# Side-chain replacements in a minibinder against phosphopantetheine adenylyltransferase

On phosphopantetheine adenylyltransferase from Tolumonas auensis, the binder covers an exposed strand and neighbouring helices, a largely hydrophobic surface bordered by charged residues. All structures and outcomes here are computed, and none is measured.

Target sequence: MRQKVVFPGTFDPLTSGHFDLINRASILFDEVILAVAASPGKRPLFSLEERLALAKEVCQSLPNVTITGFSNLLIDFMKEQQATILLRGIRTGSDFEYESQLAAMYRRMMPEMEIIFLPPAEQYAFVSSTLVREIALHGGDAGQFVTPNVAEAIKAKQLQLAQS

Starting 85-residue binder: MIRLTLTKADGTEEEIDADHYELRARNGATLAITAEESPDGSVRVVAELTGKNPGVFIVEGPRGSPVIRRVLEIAMREYEEEAAQ

The predicted pose of the binder on its target:
Amino acid sequence: MRQKVVFPGTFDPLTSGHFDLINRASILFDEVILAVAASPGKRPLFSLEERLALAKEVCQSLPNVTITGFSNLLIDFMKEQQATILLRGIRTGSDFEYESQLAAMYRRMMPEMEIIFLPPAEQYAFVSSTLVREIALHGGDAGQFVTPNVAEAIKAKQLQLAQS
Amino acid sequence: MIRLTLTKADGTEEEIDADHYELRARNGATLAITAEESPDGSVRVVAELTGKNPGVFIVEGPRGSPVIRRVLEIAMREYEEEAAQ
């Protein structure tokens, strides 16, 4: 059976660290689903539609990567996709402890689930969507932490916010 | 206690005991593989690579999972690349 992995997140926005993990996963698995959460739970910088479009553009060179939005429980989404492999990124030891607790919870709901934790390459170790959003909201240049199309989208959003 | 299958770059397979498995290259690169049973009965495997391009691979899944084997195969391949430098 083909191995299909789900990489869930808000991706608000997608970072170069996320893309590194997606690219590595696309080499390892037959199919990668980048699952973009519809509700980020807090004040998003980009709408779901914007995040989907940006991710599709970033990943267009990777033919086995599919970009999908979801608004239901992650476990239910994975069942709909017939996927039992979950990919999570970790950056620090405290990330690992938190992610391990979540993994235990998910596995109680889907015992067949397999969970892979990958650290980003060292050059992306400190890059996060939260950092990018903070830089962007304070008028800074987050371009070194994202792909060029995402950097352009951030600049456009910054201009939008300045005009309101 | 936990037996894992490790696939080398040349395609050969080795059964290992993850309680005590470590490789060390002449240039100082290491690969350490440990495994433990999680509270839900699944297996958690940690593969730690040191060297110029260090990394940690962590995978949890059912005992004997093909995904665990694939992640270990990748970790071994990266170790072999580090060891050859």

Each variant derives from the parent sequence, the best design at that point, and is compared with it.

## The pairing strand and its surroundings

The first variant has glycine in place of Arg44, leucine in place of Val56, arginine in place of Phe57 and aspartate in place of Pro62. Arg44 and Val56 only graze the target, Phe57 rests on target Leu118, and Pro62 on target Glu112 and Glu114. These replacements are predicted to leave the binder about equally potent, and are not kept. Asp62 forms a salt bridge with target Arg107 as binder Glu60 loses its own, so gains and losses may cancel.

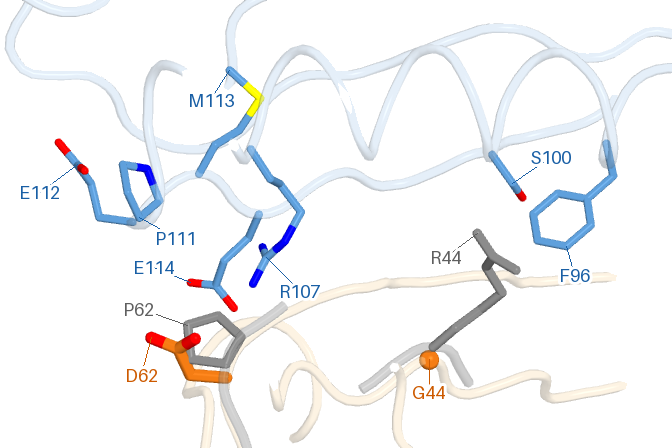
Aspartate for Pro62 and glycine for Arg44 near target Phe96, Arg107 and Glu114, with old side chains gray, new ones orange and target residues blue. Dashes in these pictures mark polar contacts in a single prediction; some don't hold up in repeat predictions, and the text doesn't count them.

Histidine in place of Ser65 and lysine in place of Ile74 alter residues that hydrogen-bond to target Glu114 and touch target Leu28, respectively. The pair seems to hurt predicted binding. No reliable pose emerges; charge beside the leucine may contribute, but neither replacement is isolated.

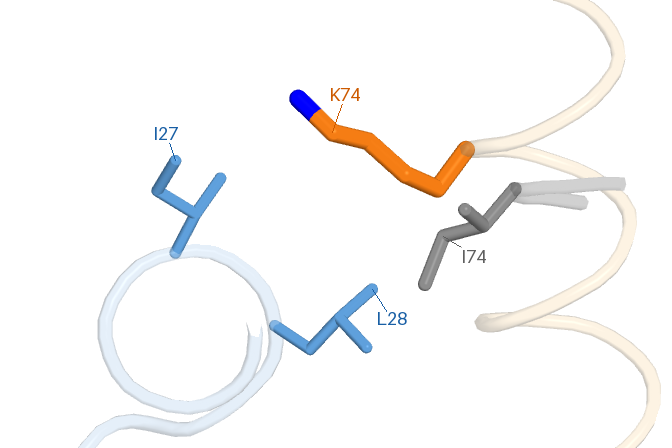
Lysine for Ile74, near target Ile27 and Leu28.

Phenylalanine in place of Gly61 adds a ring where the binder skims target Arg107, Met113 and Glu114. It disfavors binding in the model. The complex has no dependable arrangement, possibly because the ring lacks room.

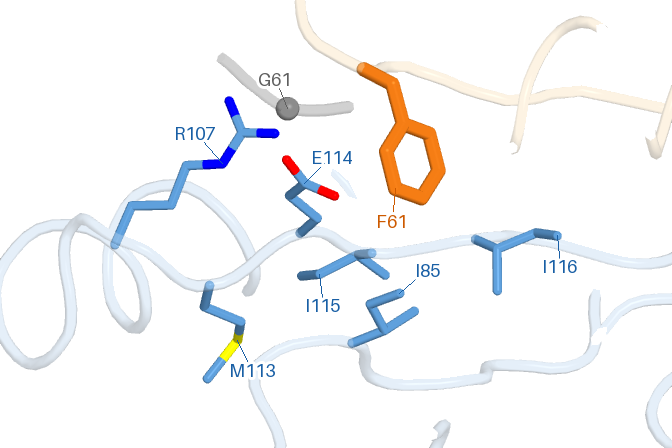
Phenylalanine for Gly61, near target Arg107, Met113 and Glu114.

With glutamate in place of Val59, which lies against target Ile116, predicted affinity declines. The binder cannot be placed with confidence, and burying a carboxylate against isoleucine is a plausible cost.

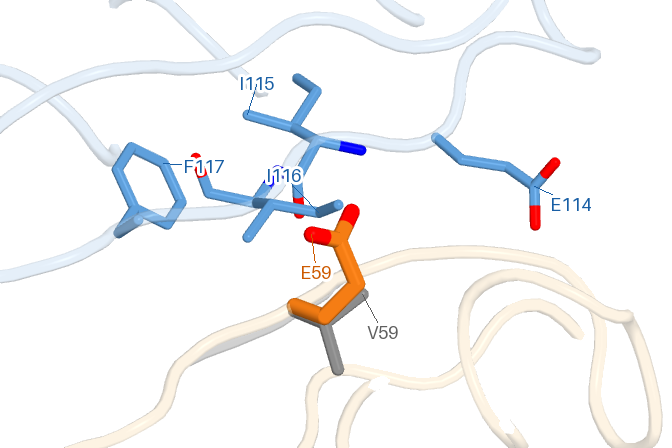
Glutamate for Val59, overlaid on the parent's pose near target Ile116.

Histidine in place of Gly61 and arginine in place of Pro62 change two neighbours of target Glu114. The parent sequence is expected to remain the better binder. The variant's pose is uncertain, perhaps again through crowding at position 61.

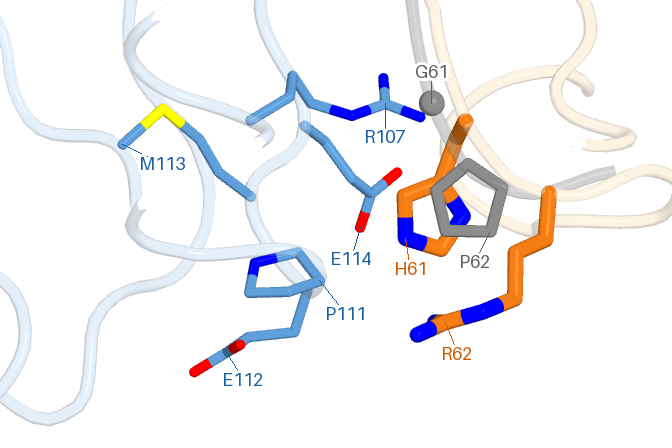
Histidine for Gly61 and arginine for Pro62, near target Glu112 and Glu114.

Threonine in place of Ser42, a hydrogen-bond partner of target Arg107, accompanies serine in place of the lightly contacting Gly61. Together they are predicted to make the binder far more potent, and both are carried forward. Thr42 touches Arg107 without the hydrogen bond, while Ser61 lies against target Glu114 and hydrogen-bonds to it. A small hydroxyl group plausibly suits this tight, acidic site, although the two contributions cannot be separated.

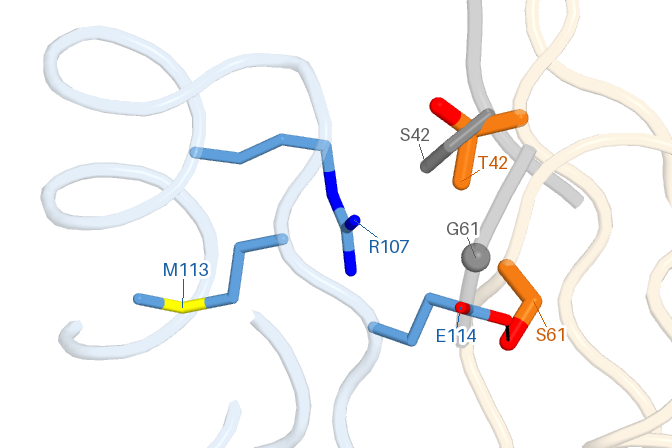
Serine for Gly61 and threonine for Ser42, near target Arg107 and Glu114.

## The hydrophobic patch beneath strand and helix

The next variant has serine in place of Thr34, tyrosine in place of Phe57, isoleucine in place of Val59 and glutamate in place of Arg77. Thr34 has no steady contact, Phe57 covers target Leu118 and Pro119, Val59 grazes target Ile115 and Ile116, and Arg77 brushes target Leu28. The set seems to hurt predicted binding severely. Tyr57 meets Leu28 and Leu118, and Ile59 meets Ile116, but binder Val71 loses Ile116 and binder Glu78 loses a salt bridge with target Arg24. No single cause can be assigned.

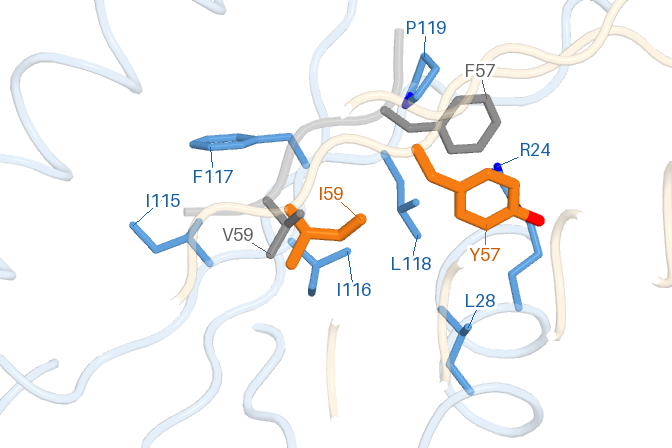
Tyrosine for Phe57 and isoleucine for Val59, near target Leu28, Ile116 and Leu118.

Serine in place of Val71, which sits against target Ile116, strongly disfavors modelled binding. Serine hardly reaches the isoleucine, and a small polar group probably fits these nonpolar surroundings poorly.

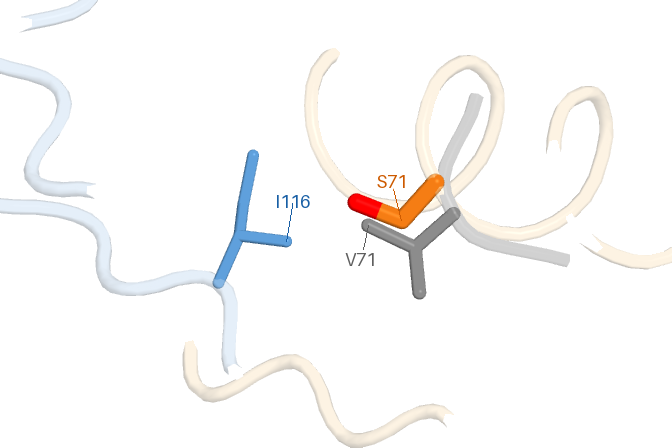
Serine for Val71, near target Ile116.

Another variant has leucine in place of Ser38, alanine in place of Gly55, tyrosine in place of Phe57 and glutamine in place of Glu60. Ser38 makes no steady contact, Gly55 grazes target Pro119, and Phe57 covers target Leu118 and Pro119. Glu60 pairs with target Arg107 and bonds to target Ile115 backbone to backbone. Predicted affinity improves, and all four are kept.

Leu38 stays clear of the target, Ala55 brushes target Arg24, and Tyr57 spans target Leu28 and Leu118. Gln60 retains the backbone bond and touches target Phe117. Binder Asp40 now pairs with Arg107, and binder Val56 engages Arg24 and Pro119. Since Tyr57 also occurs in a much poorer variant, the combination probably matters.

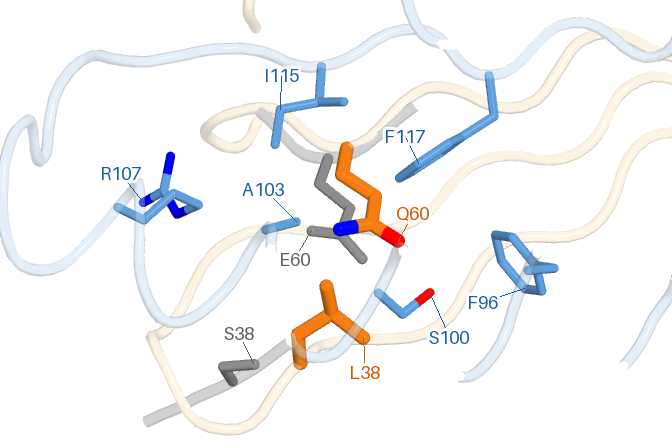
Glutamine for Glu60 and leucine for Ser38, with target Arg107, Ile115 and Phe117.

With valine in place of Ile74, which contacts target Ile27 and Leu28, the parent sequence is predicted to be outperformed, so valine is retained. It touches only Leu28, and the contacts do not explain the gain.

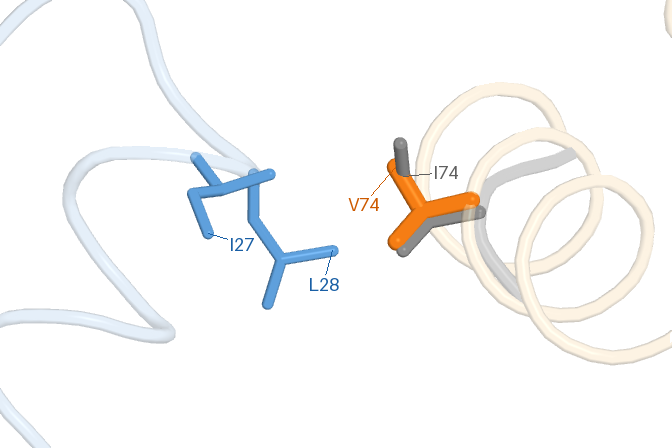
Valine for Ile74, near target Ile27 and Leu28.

## The strand pairing and the rim

Valine in place of Ile58, tyrosine in place of Gln60, threonine in place of Ser61 and alanine in place of Val71 come together. Ile58 touches target Phe96 and Phe117, Gln60 meets target Ile115 and Phe117, Ser61 bonds to target Glu114, and Val71 now only grazes target Leu28 and Ile116. The binder is predicted to become far less potent. The strand's contacts at these positions persist and Tyr60 adds target Ser100 and Ala103, but hydrogen bonds to target Gln3, Arg24 and Ile27 disappear elsewhere. This suggests that the binder sits differently.

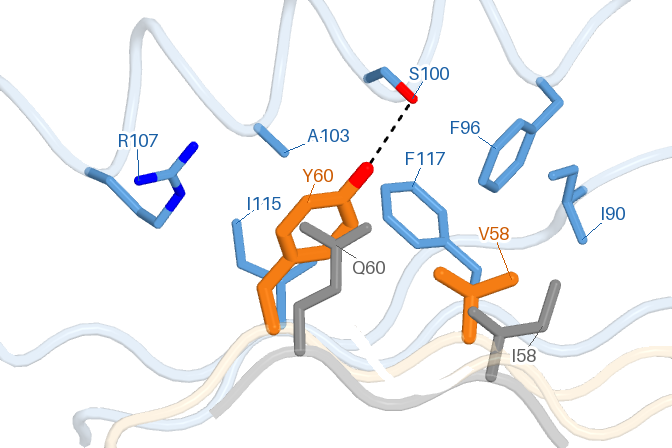
Tyrosine for Gln60 and valine for Ile58, near target Phe96, Ser100 and Phe117.

Arginine in place of binder Gly28, which has no stable target contact, seems not to matter for predicted binding and is not adopted. The arginine also finds no partner, probably because it lies too far away.

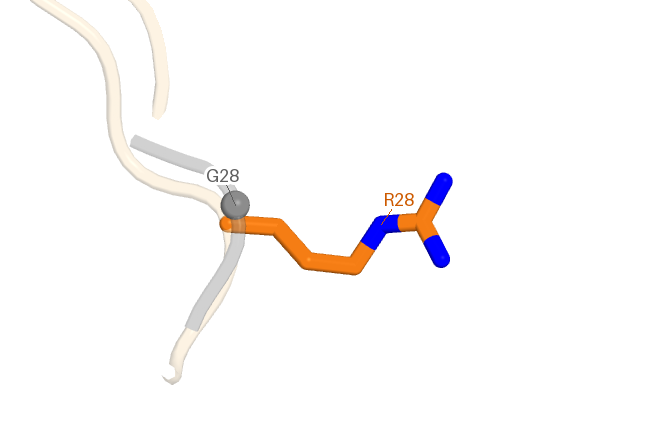
Arginine for Gly28, with no target residue close enough to draw.

Lysine in place of Ser61, the hydrogen-bond partner of target Glu114, strongly disfavors computed binding. No trustworthy pose results. Although its charge complements glutamate, lysine is probably too long for the site.

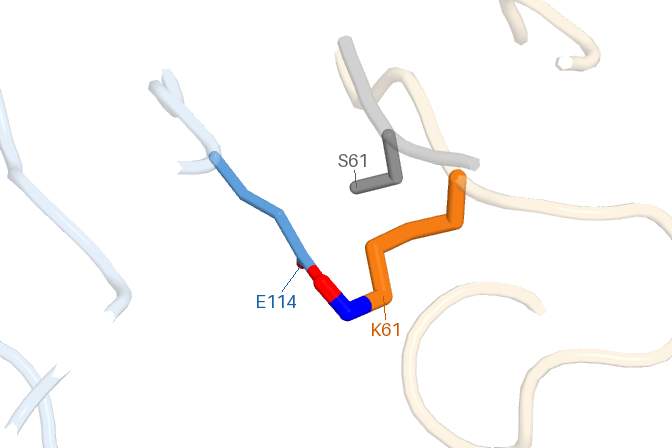
Lysine for Ser61, near target Glu114.

Lysine in place of Arg44, which touches target Phe96, joins tryptophan in place of Tyr57, which covers target Leu28 and Leu118. Predicted affinity holds about steady, and the parent sequence stays. Both new residues keep those contacts, consistent with their similar chemistry.

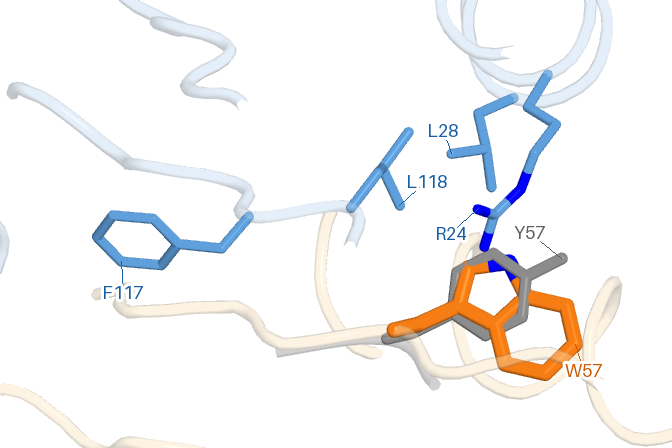
Tryptophan for Tyr57, near target Leu28 and Leu118.

With alanine in place of Arg70, which hydrogen-bonds to the backbone of target Ile27 and Leu28, the parent sequence is expected to be much the better binder. Alanine merely brushes Leu28, and bonds to target Gln3 and Arg24 also vanish. The arginine probably anchors the binder's helix by reaching backbone carbonyls.

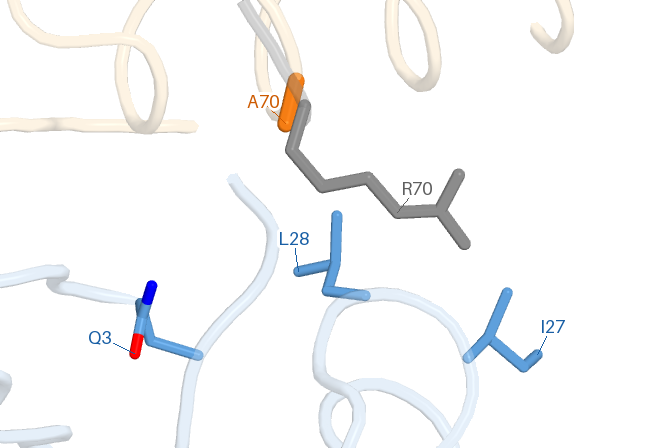
Alanine for Arg70, near target Gln3, Ile27 and Leu28.

## The whole interface

The best design carries Leu38, Thr42, Ala55, Tyr57, Gln60, Ser61 and Val74. It is predicted to bind far better than the starting binder, with a confidently modelled interface.

Final sequence: MIRLTLTKADGTEEEIDADHYELRARNGATLAITAEELPDGTVRVVAELTGKNPAVYIVQSPRGSPVIRRVLEVAMREYEEEAAQ

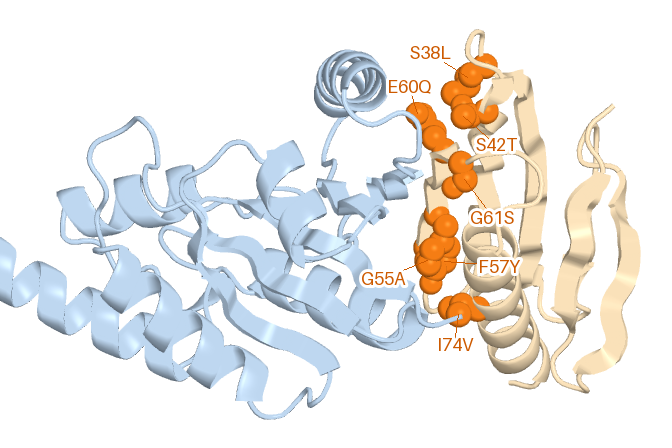
The final complex, with the target pale blue, the binder pale orange and side chains that differ from the start as orange spheres.

The predictions favor a binder strand whose backbone pairs with target Ile115 and Phe117. Along it, they favor an aromatic residue at 57 over target Leu28 and Leu118, hydrophobic residues at 58 and 59, and a small hydrogen-bond donor at 61 beside target Glu114. Glutamine serves at 60, with binder Asp40 pairing with target Arg107. On the binder's helix, they favor arginine at 70 and valine at 71 and 74. They disfavor bulky residues at 61, negative charge at 59, serine at 71 and loss of the arginine at 70.